A binder for this site on a Flavobacteriaceae plasmid stabilization protein has a mixed surface to deal with: greasy and aromatic side chains sit among charged and polar ones, spread over helices and strands. It has to cover the former without leaving the latter buried and unpaired. All structures and outcomes here are predictions from a structural model, plausible but unverified by experiment.

Target sequence: MVREIIWTNNAEADLNFCFSEFLEHCESLDVTKRIFIEIYNSVSILATNAEIYKLDLLKKNNKGNIRFFEKHSYRISYLIDTKFVYILRIRPSRKEPLEF

Starting antibody Fv: VH: QVQLVESGGGVVRPGRSLRLSCAASGFTIFFYGMNWVRQAPGKGLEWVAYISHIIGDTYYRDSVKGRFTISRDDSKNTLYLQMNSLRTEDTAVYYCARDDQPLRISPYPYITLAVWGLGTTVTVSS VL: DIVMTQSPLSLSVTPGEPASISCRSSQSLVNSNGRNVLDWYLQKPGHSPQLLIYLASNRFSGVPDRFSGSGSGTEYTLKISRVEAEDVGVYYCMQSVQLPPTFGQGTKLEIK

Predicted structure:
């Protein structure tokens, strides 16, 4: 089964914010672009293999459909639905988890 | 606040060149598919060119292919349209527009133009 | 290229009355995911276009619920249940199921 990847408004805002924050700290556009290309590409596997990553046990009412993985020290959480995978949040791995 | 502002329009003779700019604010252009759409005086809308998010693959309508080049400068958060060998039929208001489906894994499942600039006028006449 | 044909090309409506604009495509607008890839735009006089409806039937954020879209395959309709003075302008349908994206020729809505 192939699902469509949907970036939520929160995940989109997170991506823009994380990019800007990383760039300010790193001061290299080329490095920042490379890191965020790899983060963006890391979600592509979820279209065909959404259930390969860990359950996000810190989310309320998780019935096995909210999962996460880490790439370049960012935690990416996502929701599995029948036809879709929703990218929920992107945050630095050292920050406290969001309840949503 | 998300905003797109075009500039660089003007009056030029056929065969000359012109470069349009579209300054983006409130979002990072790198993550979005970006478009140029034009409208000739008294006419309808016509799609011109597209640059894909991140990878930056480019696509053009046939009538401008080889003459126009869409590009972006991620350090300036700005979209460009380089227009060479201009013809009278290129006379139009040119809009930049952001594709609101910017982060799709499938390249070009569709284009939805939710954010538009104010437009800049290009007149090509003898 | 997919040809998009709108009708009527001009429409004059009494305020408070309904309006209907149709859009027909030369080929199916259904993509591999089963979506009807047809959007509706409004260009108010002196303004840039604005998105009204995407994927045939979904209202864009901030669009009044008097606007609705329907249709499938090659035939699509935009309906305004009660036309208001602010609805004046030119309406365009656009397909992007394949490149190049193409617009209909536009439907001008006026108030009587």
């Amino acid at each position: 089964m192939v699902r469509e990847i949907i970036w939520t408004n929160n995940a989109e805002a997170d991506l823009n914010f994380c990019f800007s924050e990383f760039l300010e700290h790193c001061e290299s556009l080329d490095v920042t672009k490379r890191i965020f290309i790899e983060i963006y590409n890391s979600v592509s596997i979820l279209a065909t293999n959404a259930e390969i990553y860990k359950l996000d046990l810190l989310k309320k009412n998780n019935k096995g459909n909210i999962r996460f993985f880490e790439k370049h020290s960012y935690r990416i959480s996502y929701l599995i639905d029948t036809k879709f995978v929703y990218i929920l949040r992107i945050r630095p791995s050292r920050k406290e988890p969001l309840e949503f | 606040q998300v905003q797109l502002v075009e500039s660089g329009g003007g009056v030029v003779r056929p065969g000359r060149s012109l470069r349009l700019s579209c300054a983006a604010s409130g979002f990072t252009i790198f993550f979005y598919g970006m478009n140029w759409v034009r409208q000739a005086p008294g006419k309808g809308l016509e799609w011109v060119a597209y640059i894909s998010h991140i990878i930056g693959d480019t696509y053009y309508r046939d009538s401008v292919k080889g003459r126009f080049t869409i590009s972006r400068d991620d350090s300036k958060n700005t979209l460009y349209l380089q227009m060479n060998s201009l013809r009278t039929e290129d006379t139009a208001v040119y809009y930049c527009a952001r594709d609101d489906q910017p982060l799709r894994i499938s390249p070009y499942p569709y284009i939805t133009l939710a954010v538009w600039g104010l437009g800049t006028t290009v007149t090509v006449s003898s | 290229d997919i040809v998009m044909t709108q009708s009527p090309l001009s429409l004059s409506v009494t305020p408070g009355e309904p309006a209907s604009i149709s859009c027909r495509s030369s080929q199916s607008l259904v993509n591999s995911n089963g979506r009807n890839v047809l959007d509706w735009y409004l260009q108010k006089p002196g303004h840039s276009p604005q998105l009204l409806i995407y994927l045939a039937s979904n209202r864009f954020s901030g669009v009044p619920d008097r606007f609705s879209g329907s249709g499938s395959g090659t035939e699509y309709t935009l309906k305004i249940s009660r036309v208001e003075a602010e609805d004046v302008g030119v309406y365009y349908c656009m397909q992007s199921v394949q490149l190049p994206p193409t617009f209909g020729q536009g439907t001008k809505l006026e108030i009587k």

Binder residues are marked HC (heavy chain) or LC (light chain), and unmarked ones belong to the target. Numbering is sequential along each chain. The incumbent is the best design so far.

### Design 1: HC Arg104Trp

In CDR-H3, HC Arg104 forms a salt bridge with target Glu4 and a backbone hydrogen bond to Tyr40. Versus the incumbent, HC Arg104Trp is predicted to bind about equally well, and is not kept. The indole lies against Glu4 and Ile6, while HC Thr28 loses its contacts. New packing may roughly repay the lost interactions.

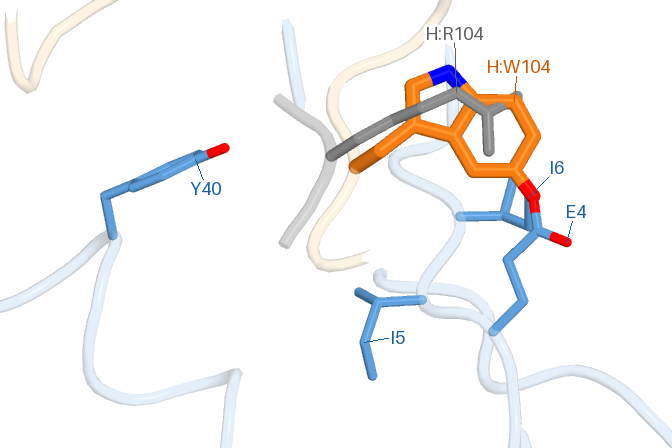
HC Arg104Trp near Glu4, Ile6 and Tyr40, with the old side chain gray, the new one orange and target residues blue. In every panel, a dashed line is a polar contact in that particular model; the description keeps to bonds found in a majority of the models.

### Design 2: HC Phe31Glu/Arg104Glu

HC Phe31, in CDR-H1, covers target Leu15, Phe19 and Phe36, while HC Arg104 pairs with Glu4. Basically, making both glutamate pushes predicted binding downward. The model finds no reliable pose. Charge on a greasy patch and repulsion from Glu4 are both plausible causes.

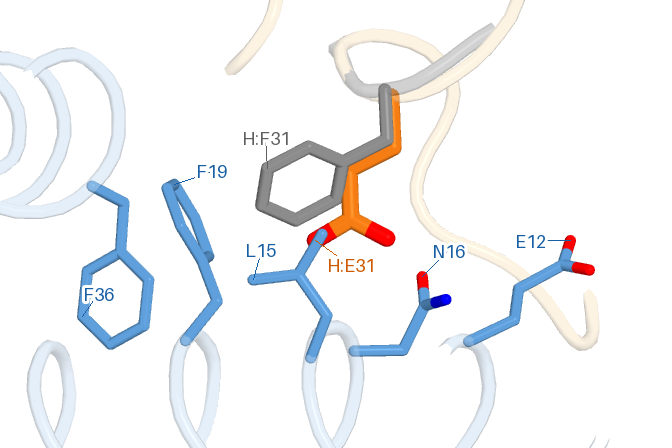
HC Phe31Glu, laid onto the earlier pose, near Leu15, Phe19 and Phe36.

### Design 3: HC Ile54Pro/LC Asn33Ser

HC Ile54, in CDR-H2, touches target Ile37 and Tyr40, whereas LC Asn33, in CDR-L1, has no lasting contact. The computed call for this pair is essentially unchanged, so the incumbent stays. Proline keeps only the Ile37 contact, and HC Ile105 gains a backbone bond with Ile5. A compact nonpolar residue seems tolerable beside Ile37.

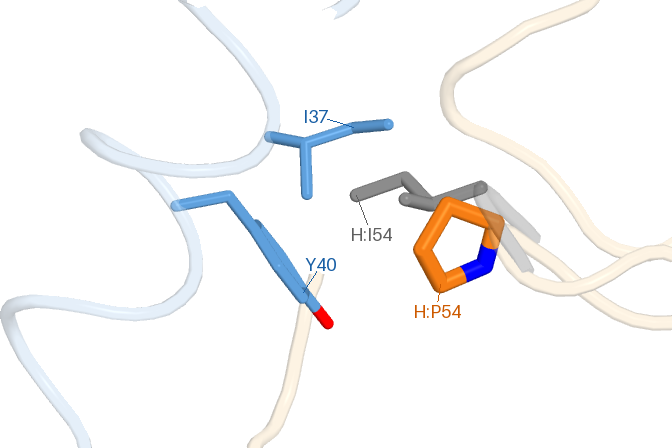
HC Ile54Pro beside Ile37 and Tyr40.

### Design 4: HC Phe31Arg

This substitution puts arginine where the ring meets target Leu15, Phe19 and Phe36. Compared with the incumbent, its modelled binding is judged worse. No dependable pose emerges, but a charged group is probably a poor partner for those nonpolar residues.

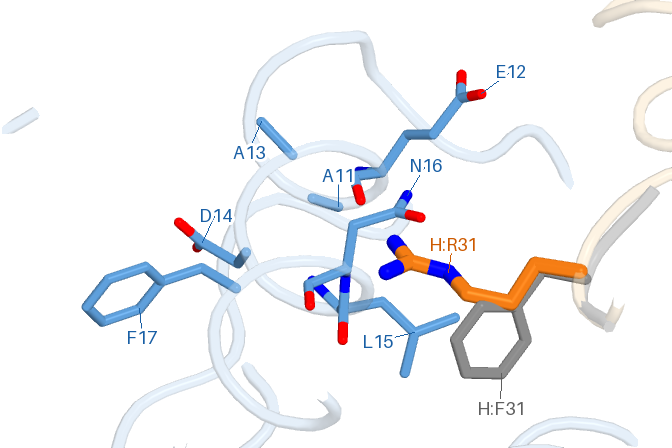
HC Phe31Arg, laid onto the earlier pose, near Glu12, Leu15 and Asn16.

### Design 5: HC Ile55Glu

HC Ile55 sits in CDR-H2 without consistently touching the target. Glutamate versus the incumbent: stronger in the prediction, and carried forward. It makes no stable contact either, but HC Pro102 takes over from HC Arg104 in bonding to Tyr40, and HC Ile105 pairs backbones with Ile5. The contacts do not explain how the substitution helps.

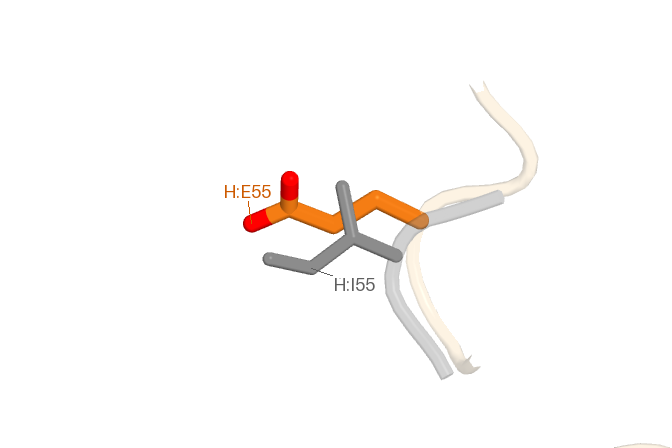
HC Ile55Glu, with no target residue near enough to draw.

### Design 6: HC Phe31Leu/Leu103Phe

HC Phe31 rests on target Leu15, Phe19 and Phe36. HC Leu103, in CDR-H3, touches Trp7, Glu12 and Tyr40, with a backbone hydrogen bond to Trp7. Against the incumbent, the swap is predicted to bind far better, and both substitutions are kept.

HC Phe103 retains those neighbours, adds Leu15 and bonds backbone to backbone with Trp7, while HC Leu31 touches just Leu15. HC Pro102 settles against Tyr40, and HC Arg104 forms a salt bridge with Glu12, although HC Asp100 also ends up near that acid. The ring probably fills the space between Trp7 and Tyr40 better, but this design alone cannot divide the credit.

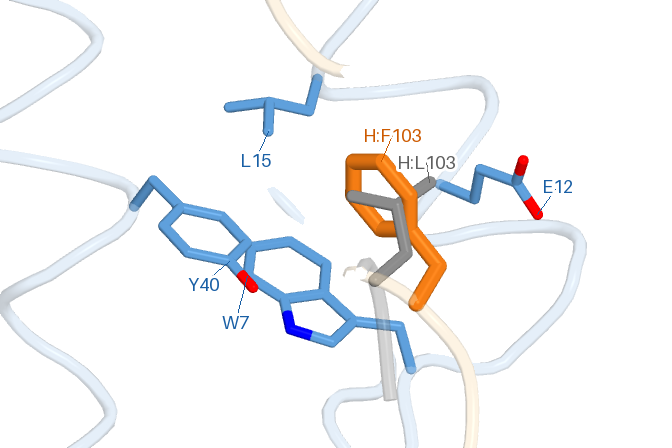
HC Leu103Phe among Trp7, Glu12, Leu15 and Tyr40.

### Design 7: HC Thr28Ile

HC Thr28, in CDR-H1, leans on target Phe19 and makes a backbone hydrogen bond to Asn16. In short, isoleucine moves expected binding upward, and it joins the incumbent. Both contacts survive, and it adds packing against Asn16. A backbone bond needs no hydroxyl, so the extra hydrocarbon likely covers more of the helix at little cost.

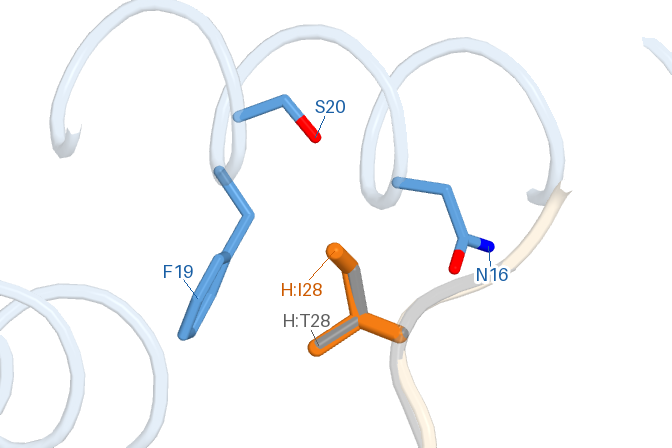
HC Thr28Ile beside Asn16, Phe19 and Ser20.

### Design 8: HC Leu31Tyr/Ile105Val

HC Leu31 now touches target Leu15 and Asn16, and HC Ile105 lies across the strand residues Glu4, Ile6 and Phe84. For this pair, the predicted call is greatly weakened binding. Tyrosine reaches Leu15 and Phe19, valine shifts to Ile5, and the salt bridge from HC Arg104 to Glu12 disappears. Crowding at the helix or reduced coverage of the strands could be responsible.

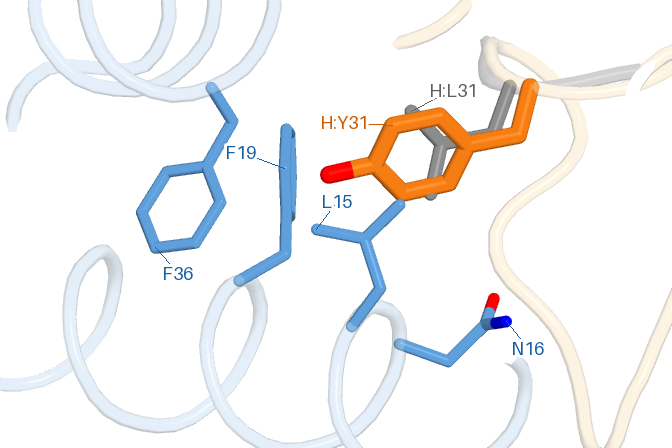
HC Leu31Tyr near Leu15, Asn16, Phe19 and Phe36.

### Design 9: HC Phe103Leu

This reversion removes the ring that contacts target Trp7, Glu12, Leu15 and Tyr40. Set against the incumbent, its computed binding is far worse. Leucine keeps Trp7 and Tyr40 but loses the other neighbours and the backbone bond. Since this is the only substitution, it suggests that the ring matters greatly, perhaps by seating the whole loop.

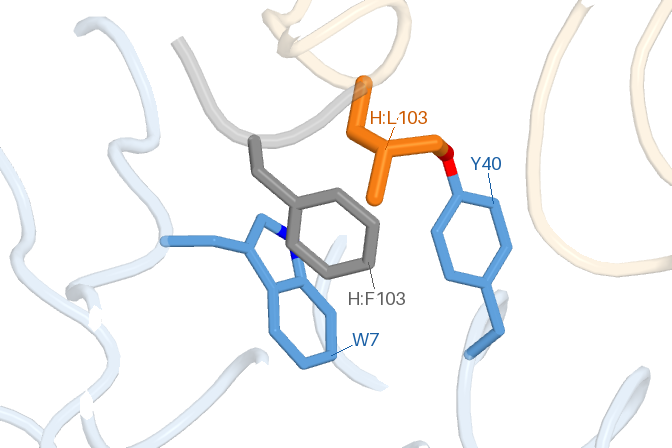
HC Phe103Leu by Trp7 and Tyr40, with the old binder laid onto the new pose.

### Design 10: HC Phe30Glu/LC Arg35Gln

HC Phe30, in CDR-H1, lies against target Phe19, Lys33 and Ile37, and LC Arg35, in CDR-L1, pairs with Glu4. This pair versus the incumbent: much weaker in the model. Glutamate gains a salt bridge to Lys33 but leaves Phe19, and glutamine lets go of Glu4. The pose shifts, taking HC Ile28 off Asn16. The new ion pair apparently cannot cover the combined losses.

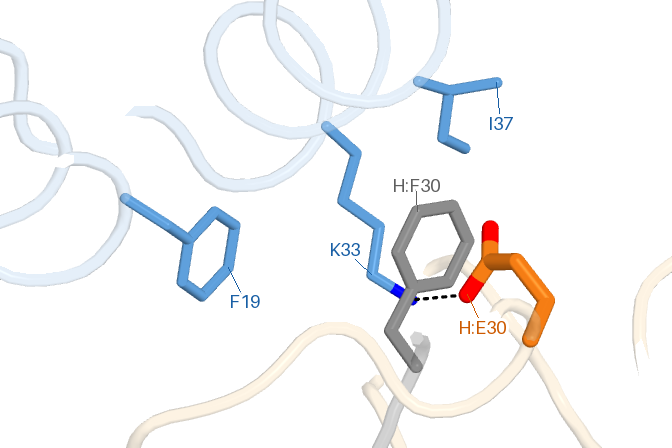
HC Phe30Glu near Phe19, Lys33 and Ile37.

### Design 11: HC Ile54Asn

In the incumbent, HC Ile54 touches only target Ile37. By comparison, the asparagine version is predicted to bind far worse. It still reaches Ile37, but CDR-H3 loses packing on Tyr40, Glu4 and Phe84. Given that proline was tolerated earlier, the likely problem is a polar amide against hydrocarbon.

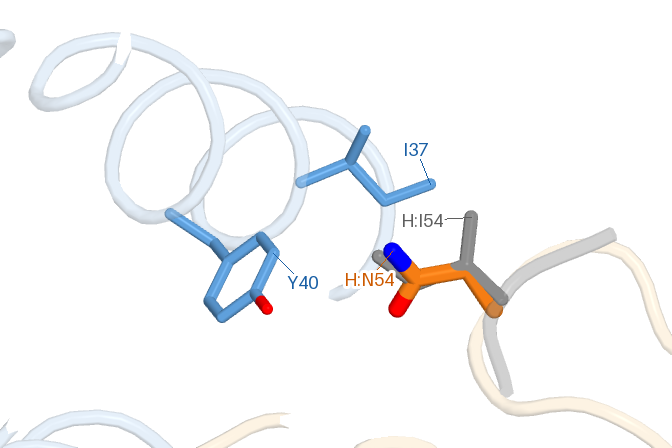
HC Ile54Asn beside Ile37 and Tyr40.

### Design 12: HC Phe27Lys

HC Phe27, in CDR-H1, only grazes target Asn16. Basically, lysine sends predicted binding sharply downward. There is no trustworthy pose to inspect. This phenylalanine often supports the CDR-H1 fold in antibodies, so replacing it may disturb the neighbours that do the binding.

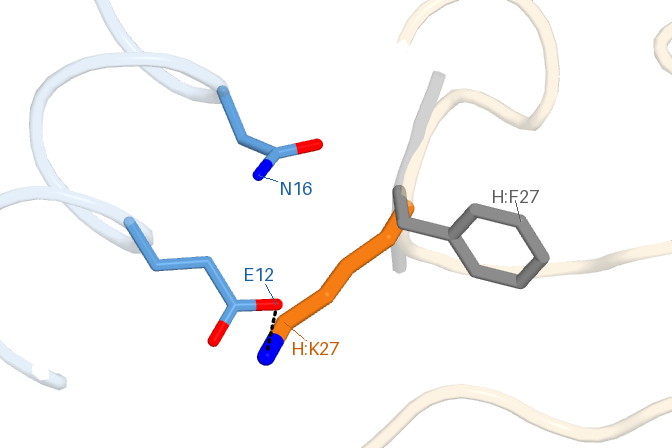
HC Phe27Lys near Glu12 and Asn16.

### Design 13: HC Asp100Glu/Phe103Leu

HC Asp100, in CDR-H3, sits near the like charge of target Glu12, and HC Phe103 contacts Trp7, Glu12, Leu15 and Tyr40. The modelled verdict on changing both is much weaker binding than the incumbent's. Glutamate just brushes Glu12, leucine holds only Trp7 and Glu12, and HC Arg104 loses its salt bridge. A longer acid evidently does not make up for the missing ring.

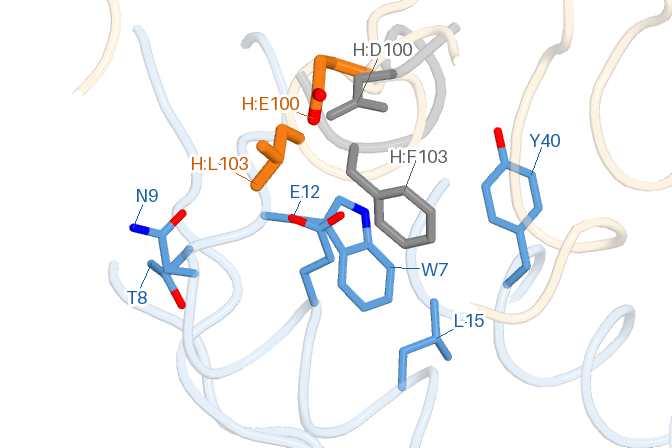
HC Asp100Glu/Phe103Leu near Trp7, Glu12, Leu15 and Tyr40.

### Design 14: LC Arg35Lys

LC Arg35 supplies the light chain's salt bridge to target Glu4. Weighed against the incumbent, the lysine variant is predicted to be about equivalent, and arginine stays. The bridge persists, suggesting that positive charge matters more here than the group carrying it.

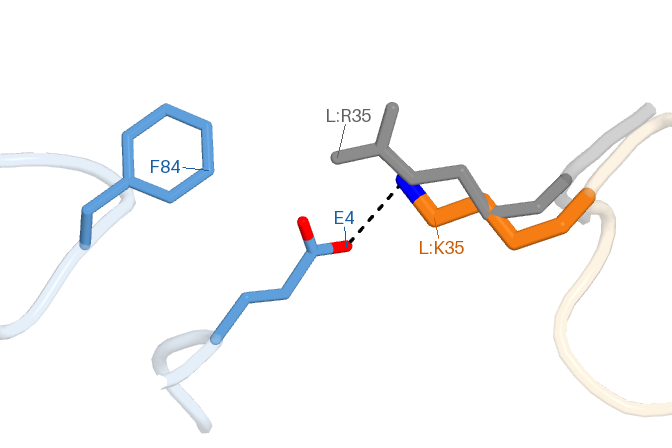
LC Arg35Lys near Glu4 and Phe84.

### Design 15: HC Arg104Val/Ile105Lys

HC Arg104 pairs with target Glu12, while HC Ile105 covers Glu4, Ile6 and Phe84. These substitutions versus the incumbent: weaker predicted binding. Valine scarcely reaches Glu4 and Ile5, lysine rests on Ile5, and HC Ser106 loses its hydrogen bonds to the Ile5 backbone. Either substitution could be at fault, though design 1 suggests that arginine is not always required.

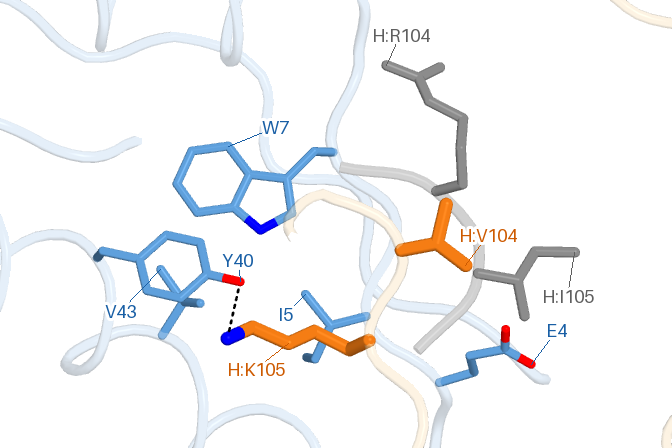
HC Arg104Val/Ile105Lys near Glu4, Ile5 and Trp7, with the old binder laid onto the new pose.

### Design 16: HC Phe103Ile

Here a beta-branched side chain replaces the ring among target Trp7, Glu12, Leu15 and Tyr40. Relative to the incumbent, it is expected to bind far worse. Isoleucine keeps Trp7 and Glu12 but misses Leu15 and Tyr40. Hydrophobicity alone seems insufficient without the ring's reach and flat face.

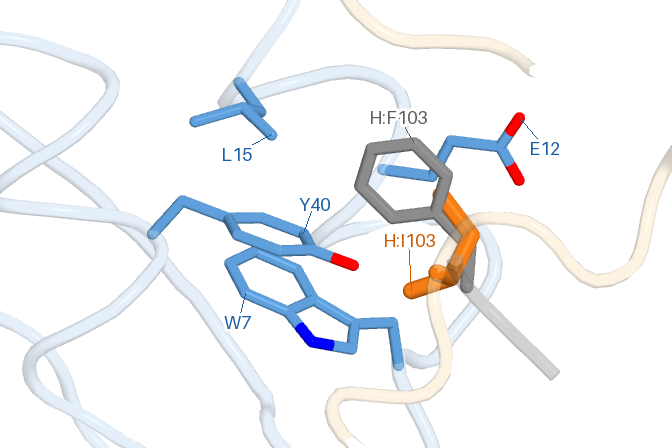
HC Phe103Ile among Trp7, Glu12, Leu15 and Tyr40.

### Design 17: HC Asp100Asn/Phe103Leu

This pair neutralizes the acid beside target Glu12 and removes the ring touching Trp7, Glu12, Leu15 and Tyr40. Overall, computed binding hardly moves, and the incumbent stays.

Asparagine lightly touches Glu12, leucine contacts Trp7, Leu15 and Tyr40, and HC Gln101 gains a hydrogen bond to the Trp7 backbone. The same leucine fares far worse with aspartate or glutamate at HC 100, so asparagine appears to compensate, plausibly by relieving repulsion from Glu12.

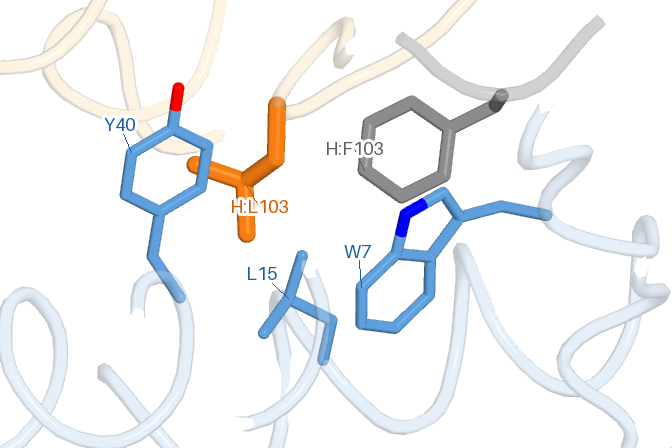
HC Phe103Leu near Trp7, Leu15 and Tyr40, with the old binder laid onto the new pose.

### What the predictions favor

The best overall is design 7, carrying HC Thr28Ile/Phe31Leu/Ile55Glu/Leu103Phe and predicted to bind far better than the start.

Final sequence: VH: QVQLVESGGGVVRPGRSLRLSCAASGFIIFLYGMNWVRQAPGKGLEWVAYISHIEGDTYYRDSVKGRFTISRDDSKNTLYLQMNSLRTEDTAVYYCARDDQPFRISPYPYITLAVWGLGTTVTVSS VL: DIVMTQSPLSLSVTPGEPASISCRSSQSLVNSNGRNVLDWYLQKPGHSPQLLIYLASNRFSGVPDRFSGSGSGTEYTLKISRVEAEDVGVYYCMQSVQLPPTFGQGTKLEIK

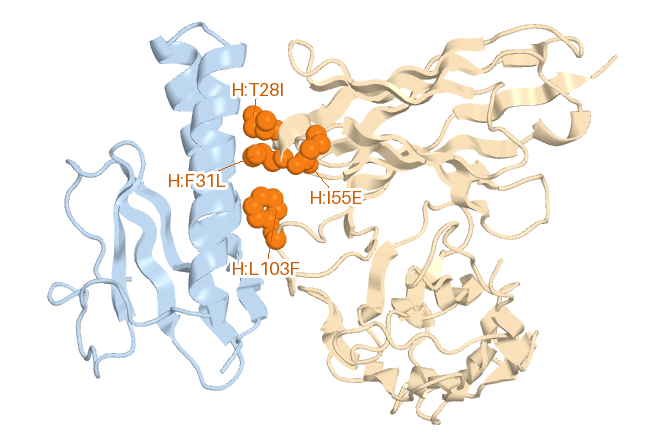
The final complex, with the target pale blue, the binder pale orange and the substituted side chains as orange spheres.

The predictions favor phenylalanine at HC 103, spanning target Trp7, Leu15 and Tyr40. Along the helices they favor nonpolar side chains: HC Ile28 and HC Phe30 on Phe19, HC Leu31 on Leu15, and HC Ile54 on Ile37. On the strands, the best design uses HC Ile105 for packing and HC Ser106 for backbone pairing. Glutamate is preferred to isoleucine at HC 55, for unclear reasons.

The target's acids are met by positive partners, with arginine or lysine at LC 35 for Glu4, and HC Arg98 and HC Arg104 for Glu12. A neutral residue at HC 100 looks promising, though it is untested alongside HC Phe103.

The predictions argue against charge at HC 31, a polar amide at HC 54 and smaller aliphatic residues at HC 103. They also favor keeping HC Phe27, however little of the target it touches.